# Fitting a nanobody to a surface of rings and charges

A surface that mixes aromatic rings with charged side chains asks two things of a binder. The rings offer nonpolar area to pack against, while the charges need polar partners to replace the water they lose on binding. This site, on the CXXX repeat peptide modification system protein from Eubacteriales, posed both problems across a patch of helices and strands.

All structures and binding outcomes here were predicted by computer, and none was measured.

The target, possibly one domain of the full protein: MMNHIKVGKVTVAEKNFMLPIYNRRASLEELILTVSEKVHPDLYGKINNDLASTRIEYDNWWQKMQQKYSWKVNQNGYWIMDFNTCEVMLNEECEQANV

The starting nanobody: QVQLQESGGGLVQAGGSLKLSCTASGLYFSLYKMGWFRQIARKKREFVASIISYIDITNYLDSVKGRFIISRDDAKNTLYLQMNSLKPEDTAVYYCAAMEFRPRAGSSESKIYWGQGTQVTVSS

The two are predicted to dock like this:
């Protein structure tokens, strides 16, 4: 079960900058799940390279937002954005007892 | 725990229709990109359709475009796949998936939650 806490918001302009990066990453992640490296090595390699550069753009945006807004951060948590509201949540998996 | 449960599969004749459902628990459904994949035995899973609730962004496998319609009801934590004009080649186990990219200080990681699957069999 995921717990979530609203930690802040980004501007509409900041969200609009991320949205195409998110969409491109999502499309590449979906595509690479379905392409066999054995059967289509050149296509797989191209998708993987494009994904690597898109991940960098994705991570750089989050890094810039963290530097600007200094949202709460947990060892077991991560940020996720609601693109409709521009709200940023700190999500974390429910901690299970180690007994 | 995050759980995805598919339903609505079954046996149908070619040209027929089925509507699959996937109910989610243990996650804040509206934050997740949702999708359907399918798998024929011993083959790699094939992407079928995905939907991002924001701006109604959908993607489809070319062979199902115009026949399948993905939708979501965030109030019910439910993802749907309306499958029309079914063909024998659509026979597969259909899986619901939730995808997120987990940014932390440093780098992000892809996480995919999978359902248990529902069998769709299209007879000729």
């Amino acid at each position: 079960m995921m717990n979530h806490i609203k930690v802040g918001k980004v501007t509409v302009a900041e969200k609009n900058f991320m949205l195409p990066i998110y969409n491109r990453r999502a499309s590449l992640e979906e595509l690479i799940l379905t392409v066999s490296e054995k059967v289509h090595p050149d296509l797989y390699g191209k998708i993987n390279n494009d994904l690597a550069s898109t991940r960098i753009e994705y991570d750089n945006w989050w890094q810039k937002m963290q530097q600007k807004y200094s949202w709460k951060v947990n060892q077991n948590g991560y940020w996720i954005m609601d693109f409709n509201t521009c709200e940023v949540m700190l999500n974390e998996e429910c901690e299970q007892a180690n007994v | 725990q995050v759980q995805l449960q598919e339903s609505g599969g079954g046996l149908v004749q070619a040209g027929g229709s089925l509507k699959l459902s996937c109910t989610a628990s243990g996650l804040y459904f509206s934050l997740y990109k949702m999708g359907w994949f399918r798998q024929i035995a011993r083959k790699k899973r094939e992407f079928v359709a995905s939907i991002i609730s924001y701006i109604d962004i959908t993607n489809y496998l070319d062979s199902v475009k115009g026949r399948f319609i993905i939708s979501r009801d965030d109030a019910k934590n439910t993802l749907y796949l309306q499958m029309n004009s079914l063909k024998p080649e659509d026979t597969a186990v259909y899986y619901c998936a939730a995808m997120e990219f987990r940014p932390r200080a440093g780098s992000s990681e892809s996480k995919i939650y999978w359902g248990q699957g529902t069998q769709v069999t299209v007879s000729s």

Residues are numbered sequentially along each chain, without an antibody numbering scheme. Each trial mutated the parent, meaning the best nanobody so far, and was compared with it. CDR1, CDR2 and CDR3 are the nanobody's binding loops.

## Trial 1: Arg102→His and Ser108→Pro

In CDR3, Arg102 lay against target Tyr78 and formed a salt bridge with target Glu93. Ser108 hydrogen-bonded to target Arg25 and Asp59 and touched target Tyr58.

The pair came out behind in the prediction, with no reliable binding geometry. Histidine is shorter than arginine and mostly neutral, and proline lacks both a hydroxyl and a backbone NH, so either could have removed polar anchoring.

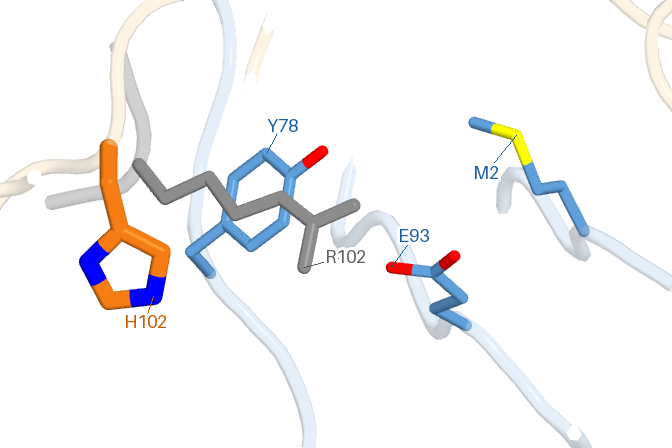
Arg102→His near target Met2, Tyr78 and Glu93, with the old side chain gray, the new one orange and the target blue. These views use one predicted model apiece and draw its polar contacts as dashes; the discussion ignores those that don't recur across predictions.

## Trial 2: Ile57→Ser and Ile112→Asp

Ile57 in CDR2 only grazed target Asn23, while Ile112 in CDR3 rested on target Leu33.

The predicted loss was large, and the model could not place the nanobody with confidence. A carboxylate is a poor neighbour for leucine, which makes Asp112 a suspect, though neither mutation was tested alone.

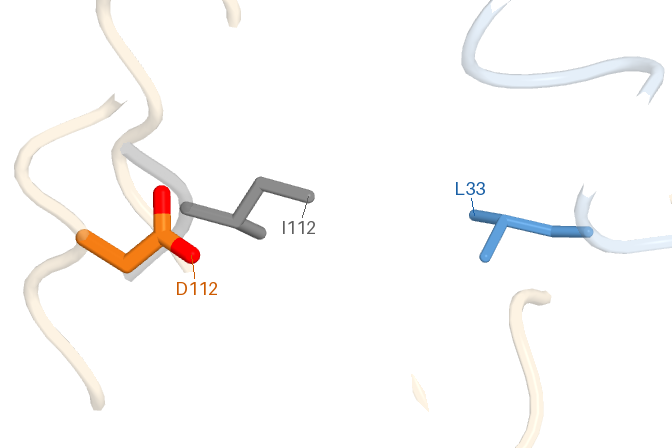
Ile112→Asp beside target Leu33.

## Trial 3: Ser50→Thr and Ser110→Lys

Ser50 in CDR2 hydrogen-bonded to target Glu30, and Ser110 in CDR3 to target Arg25 and Glu29.

Together the mutations were predicted to be severely damaging, and the complex again had no dependable arrangement. Both enlarged a small polar residue, so crowding was plausible. Lysine may also have been repelled by the target's Arg25.

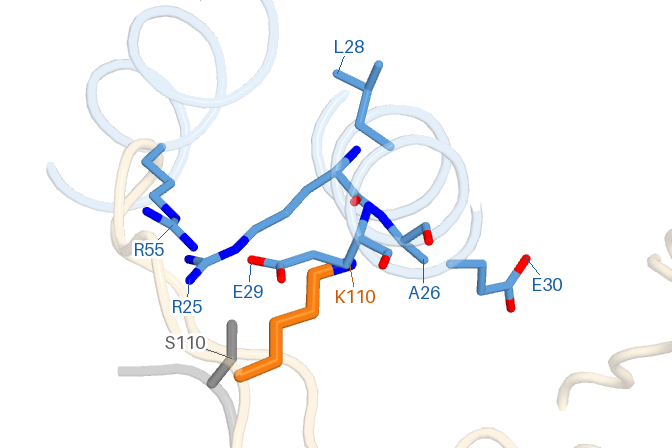
Ser110→Lys, with the variant overlaid on the parent's pose, near target Arg25, Glu29, Glu30 and Arg55.

## Trial 4: Glu100→Val and Ala105→Pro

Within CDR3, Glu100 both packed against and hydrogen-bonded to target Tyr78. Ala105 had no consistent partner.

The modelled interaction got stronger, and this variant became the parent. Val100 kept the Tyr78 packing without the hydrogen bond, and Pro105 met target Val73 and Trp79. Binder Tyr32 also engaged target Tyr78 and Ile80, while binder Lys44 and Met99 lost some packing. Nonpolar side chains probably suited this greasy patch, and proline may have stiffened the loop, but the credit belonged to the pair.

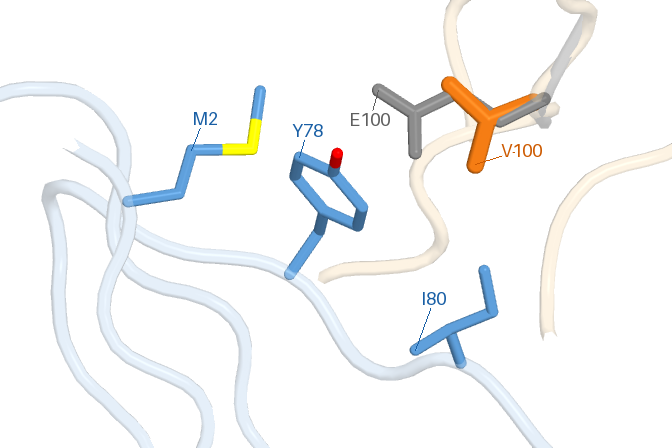
Glu100→Val among target Met2, Tyr78 and Ile80.

## Trial 5: Pro103→Ala

Pro103 in CDR3 sat against target Tyr58, Trp62 and Trp79, and shared a backbone-to-backbone hydrogen bond with Trp79.

Alanine came out far ahead in the prediction and was carried forward. It gave up Tyr58 but retained the tryptophan packing and the backbone bond. Elsewhere, framework packing grew, while binder Tyr32 and Ser50 lost their hydrogen bonds to the target. These exchanges did not obviously explain so large a gain. Perhaps a methyl group filled the space while letting the backbone settle more comfortably than proline's ring allowed.

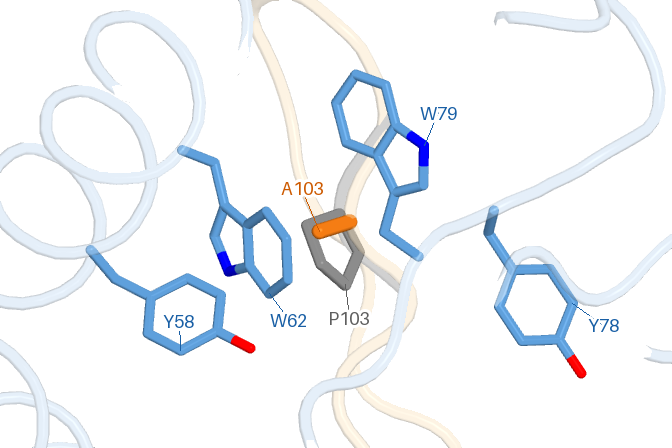
Pro103→Ala beside target Tyr58, Trp62, Tyr78 and Trp79.

## Trial 6: Asp56→Gly

Asp56 in CDR2 made no lasting contact with the target.

The result was a predicted loss. Glycine made no contact either, and the hydrogen bond from binder Ser110 to target Arg25 disappeared. Glycine might have loosened CDR2, but the local contacts offered no explanation.

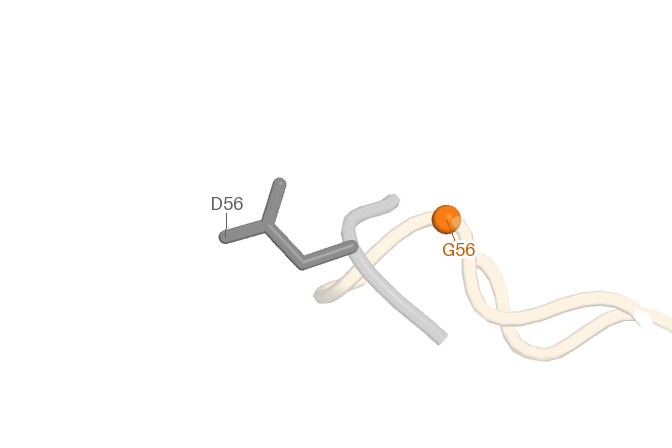
Asp56→Gly, with no target residue close enough to draw.

## Trial 7: Ser50→Asn

In this parent, CDR2's Ser50 only brushed target Glu30.

The modelled interaction got much weaker, even though Asn50 hydrogen-bonded to Glu30. Binder Ser110 again lost its bond to target Arg25. As threonine had hinted, there may have been little room here for more than serine, even for a group able to bond.

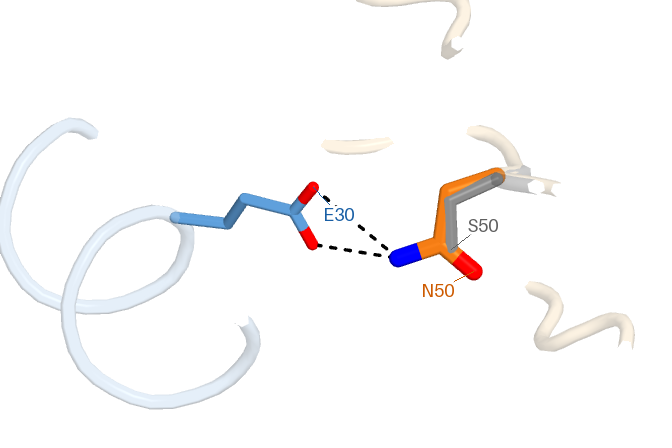
Ser50→Asn next to target Glu30.

## Trial 8: Gly106→Tyr

Gly106 in CDR3 lay at the edge of contact with target Asp59.

Tyrosine fell behind in the prediction. It merely skimmed target Asp59 and Gln63. The backbone of binder Pro105 gained a bond to Gln63, while binder Ser110 lost its bond to target Arg25. The ring found little to pack against, and the loop may have needed glycine's backbone freedom.

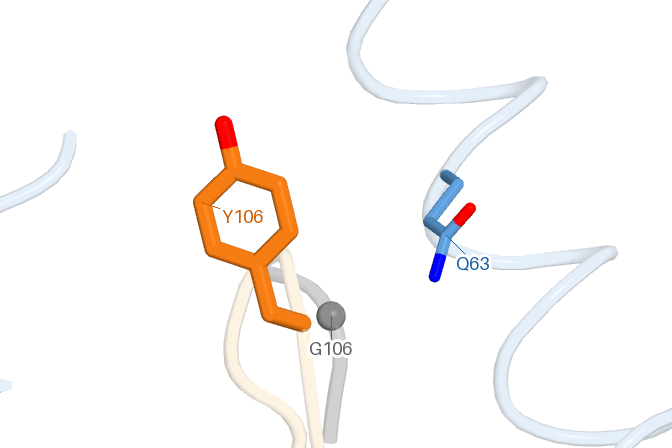
Gly106→Tyr near target Gln63.

## Trial 9: Ala103→Gly and Ser107→Arg

Ala103 nestled against target Trp62 and Trp79, bonding to the latter's backbone. Ser107, also in CDR3, made slight contact with target Asp59.

A large predicted loss followed. Gly103 kept the backbone bond but lost the tryptophan packing, and Arg107 reached target Gln75 and Tyr78. Binder Pro105 shifted from target Val73 to Gln63 and Gln66, and binder Ser108 and Ser110 each lost bonding to the target. Removing the methyl may have left a gap, or arginine may have pulled the loop out of place.

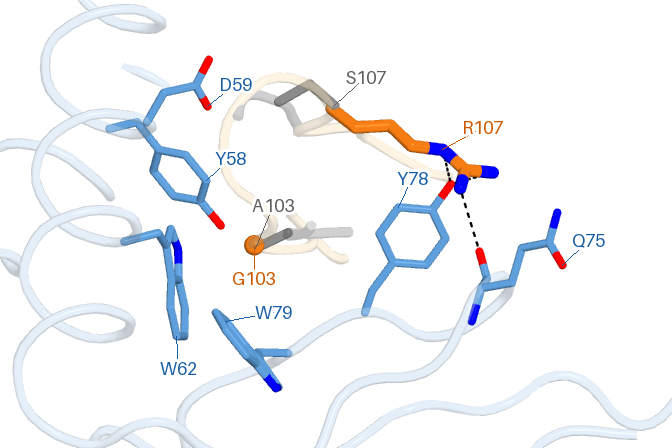
Ala103→Gly and Ser107→Arg, with target Asp59, Trp62, Gln75, Tyr78 and Trp79.

## Trial 10: Ser108→Thr

Ser108 in CDR3 hydrogen-bonded to target Arg25 and Asp59 and leaned on target Tyr58.

The mutation was predicted to be damaging. Thr108 preserved those interactions and added packing with target Asp59 and Trp62, so its branch may have crowded a snug site. The bond from binder Ser110 to target Arg25 vanished too, but it had done so after several unrelated mutations and may simply have been fragile.

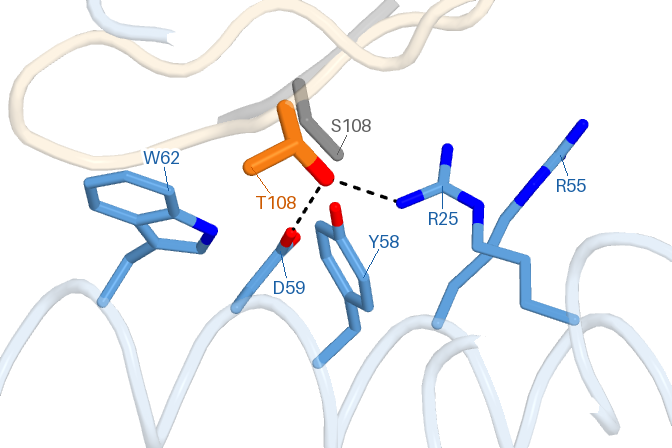
Ser108→Thr among target Arg25, Tyr58, Asp59 and Trp62.

## Trial 11: Phe101→His

Phe101 in CDR3 filled a pocket lined by target Tyr22, Arg25, Ala26, Glu29 and Tyr58.

Histidine came out far behind in the prediction. It touched the same residues and added hydrogen bonds to target Glu29 and, through its backbone, Tyr58, while binder Lys33 and Phe37 lost some packing. The pocket probably preferred a nonpolar ring, since even its charged residues have hydrocarbon stems to pack against.

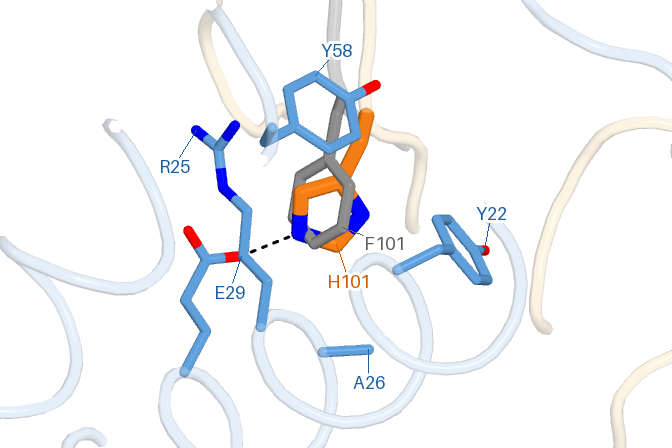
Phe101→His within target Tyr22, Arg25, Ala26, Glu29 and Tyr58.

## Trial 12: Phe101→Tyr

This mutation added a hydroxyl to the same phenylalanine, enclosed by target Tyr22, Arg25, Ala26, Glu29 and Tyr58.

The modelled interaction weakened sharply. Tyr101 stopped packing against Tyr58, though its backbone bonded to it. Binder Ala103 lost packing with target Trp79, and binder Arg104 traded its bond to target Gly77 for one to Tyr78. The hydroxyl apparently displaced the loop, again suggesting a pocket suited to phenylalanine's size and low polarity.

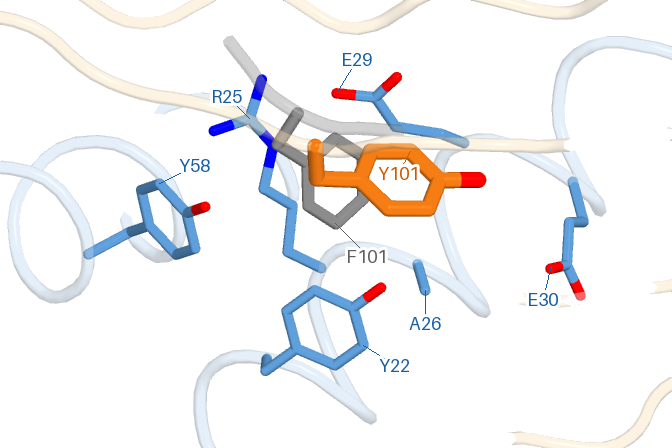
Phe101→Tyr with target Tyr22, Arg25, Ala26, Glu29 and Tyr58.

## Trial 13: Asn59→Leu and Met99→Asn

Asn59 in CDR2 was in glancing contact with target Ser27. Met99 in CDR3 lay across target Ala26 and Glu29.

The combination was predicted to be highly damaging. Leu59 stayed peripheral, and Asn99 lost methionine's packing, only grazing target Tyr22. Binder Ala103 and Ile112 also lost packing, with target Trp79 and Leu33 respectively. Shortening residue 99 may have opened a cavity, although the leucine could have contributed.

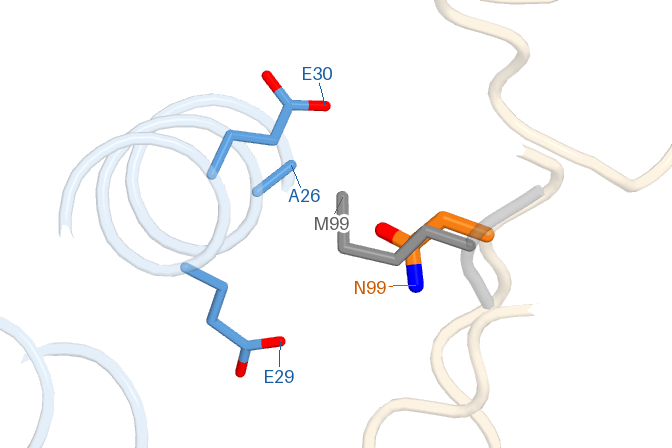
Met99→Asn near target Ala26, Glu29 and Glu30.

## Trial 14: Ile52→Arg

Ile52 in CDR2 only just reached target Tyr22.

Arginine was predicted to be advantageous and joined the parent. It hydrogen-bonded to target Ser27 and to both the side chain and backbone of target Asn23. Binder Tyr32 and Ser50 regained their bonds to target Tyr78 and Glu30 respectively, while binder Lys33 and Phe37 lost some packing. A long hydrogen-bond donor seemed to suit this polar helix face better than a short hydrocarbon.

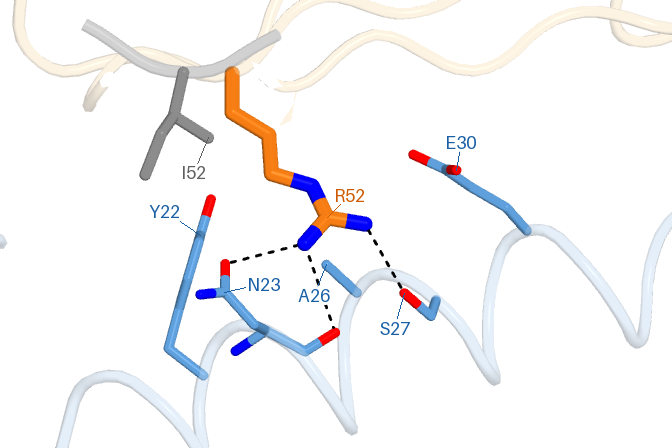
Ile52→Arg beside target Tyr22, Asn23, Ser27 and Glu30.

## Trial 15: Ser50→Gly and Tyr113→Lys

Ser50 in CDR2 was once more bonded to target Glu30. Tyr113 in CDR3 packed against target Met2 and hydrogen-bonded to target Glu93.

The prediction showed a steep loss. Gly50 had no steady partner, and Lys113 only brushed target Asn98, forming no salt bridge with Glu93. Both mutations removed interactions, so either could have been responsible.

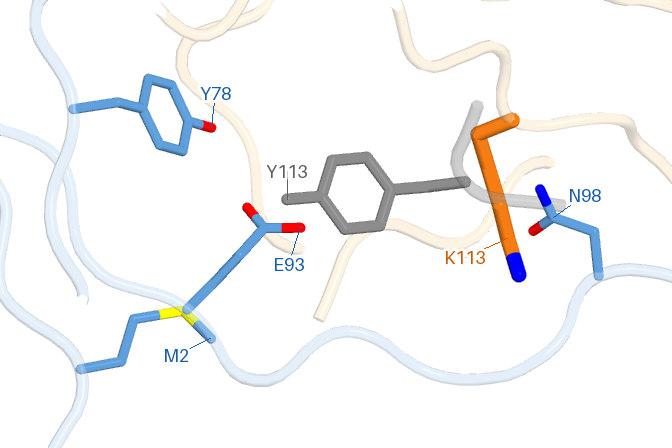
Tyr113→Lys with target Met2, Tyr78, Glu93 and Asn98.

## Trial 16: Arg102→Ser

CDR3's Arg102 still lay on target Tyr78 and paired with target Glu93.

The modelled interaction got weaker. Ser102 touched Tyr78 but lost the salt bridge. Binder Lys111 paired with Glu93 instead, and binder Tyr113 replaced Tyr32 as a hydrogen-bond partner of Tyr78. That rearrangement apparently did not make up for arginine's combination of reach and charge.

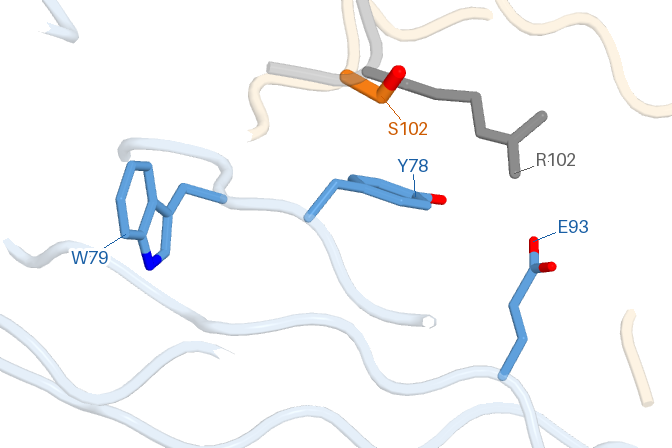
Arg102→Ser near target Tyr78, Trp79 and Glu93.

## The final design

The best design came from trial 14 and carried Ile52→Arg, Glu100→Val, Pro103→Ala and Ala105→Pro. It came out far ahead of the start in the prediction, with a confidently modelled interface.

Its sequence: QVQLQESGGGLVQAGGSLKLSCTASGLYFSLYKMGWFRQIARKKREFVASIRSYIDITNYLDSVKGRFIISRDDAKNTLYLQMNSLKPEDTAVYYCAAMVFRARPGSSESKIYWGQGTQVTVSS

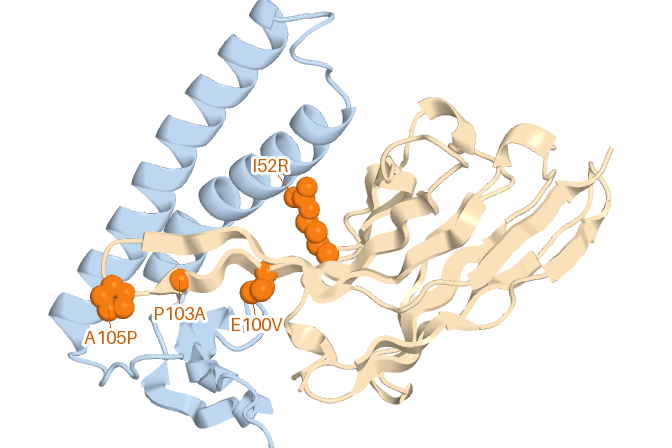
The final complex, with the target pale blue, the binder pale orange and the side chains that differ from the start as orange spheres.

## What this target wants

The predictions favored an interface built around CDR3. Binder position 101 did best with phenylalanine in the pocket between target Tyr22 and Tyr58, and position 103 with alanine against target Trp62 and Trp79. Val100 and Pro105, tested only together, suited the target's patch of Val73, Tyr78, Trp79 and Ile80.

Around this core, the predictions favored long, positive donors at binder positions 52 and 102, with arginine reaching target Asn23 and Ser27 from the first and target Glu93 from the second. Serine was preferred at 50, facing target Glu30, and at 108, facing target Arg25 and Asp59. Binder Met99, Ser110, Ile112 and Tyr113 looked worth keeping, though they were only changed in pairs.

The predictions disfavored polar rings at binder position 101, extra bulk at 50, 106 or 108, and glycine at 56. Several variants gained hydrogen bonds or packing and still fell behind, which suggests that a new contact helped only when its side chain also fitted the space.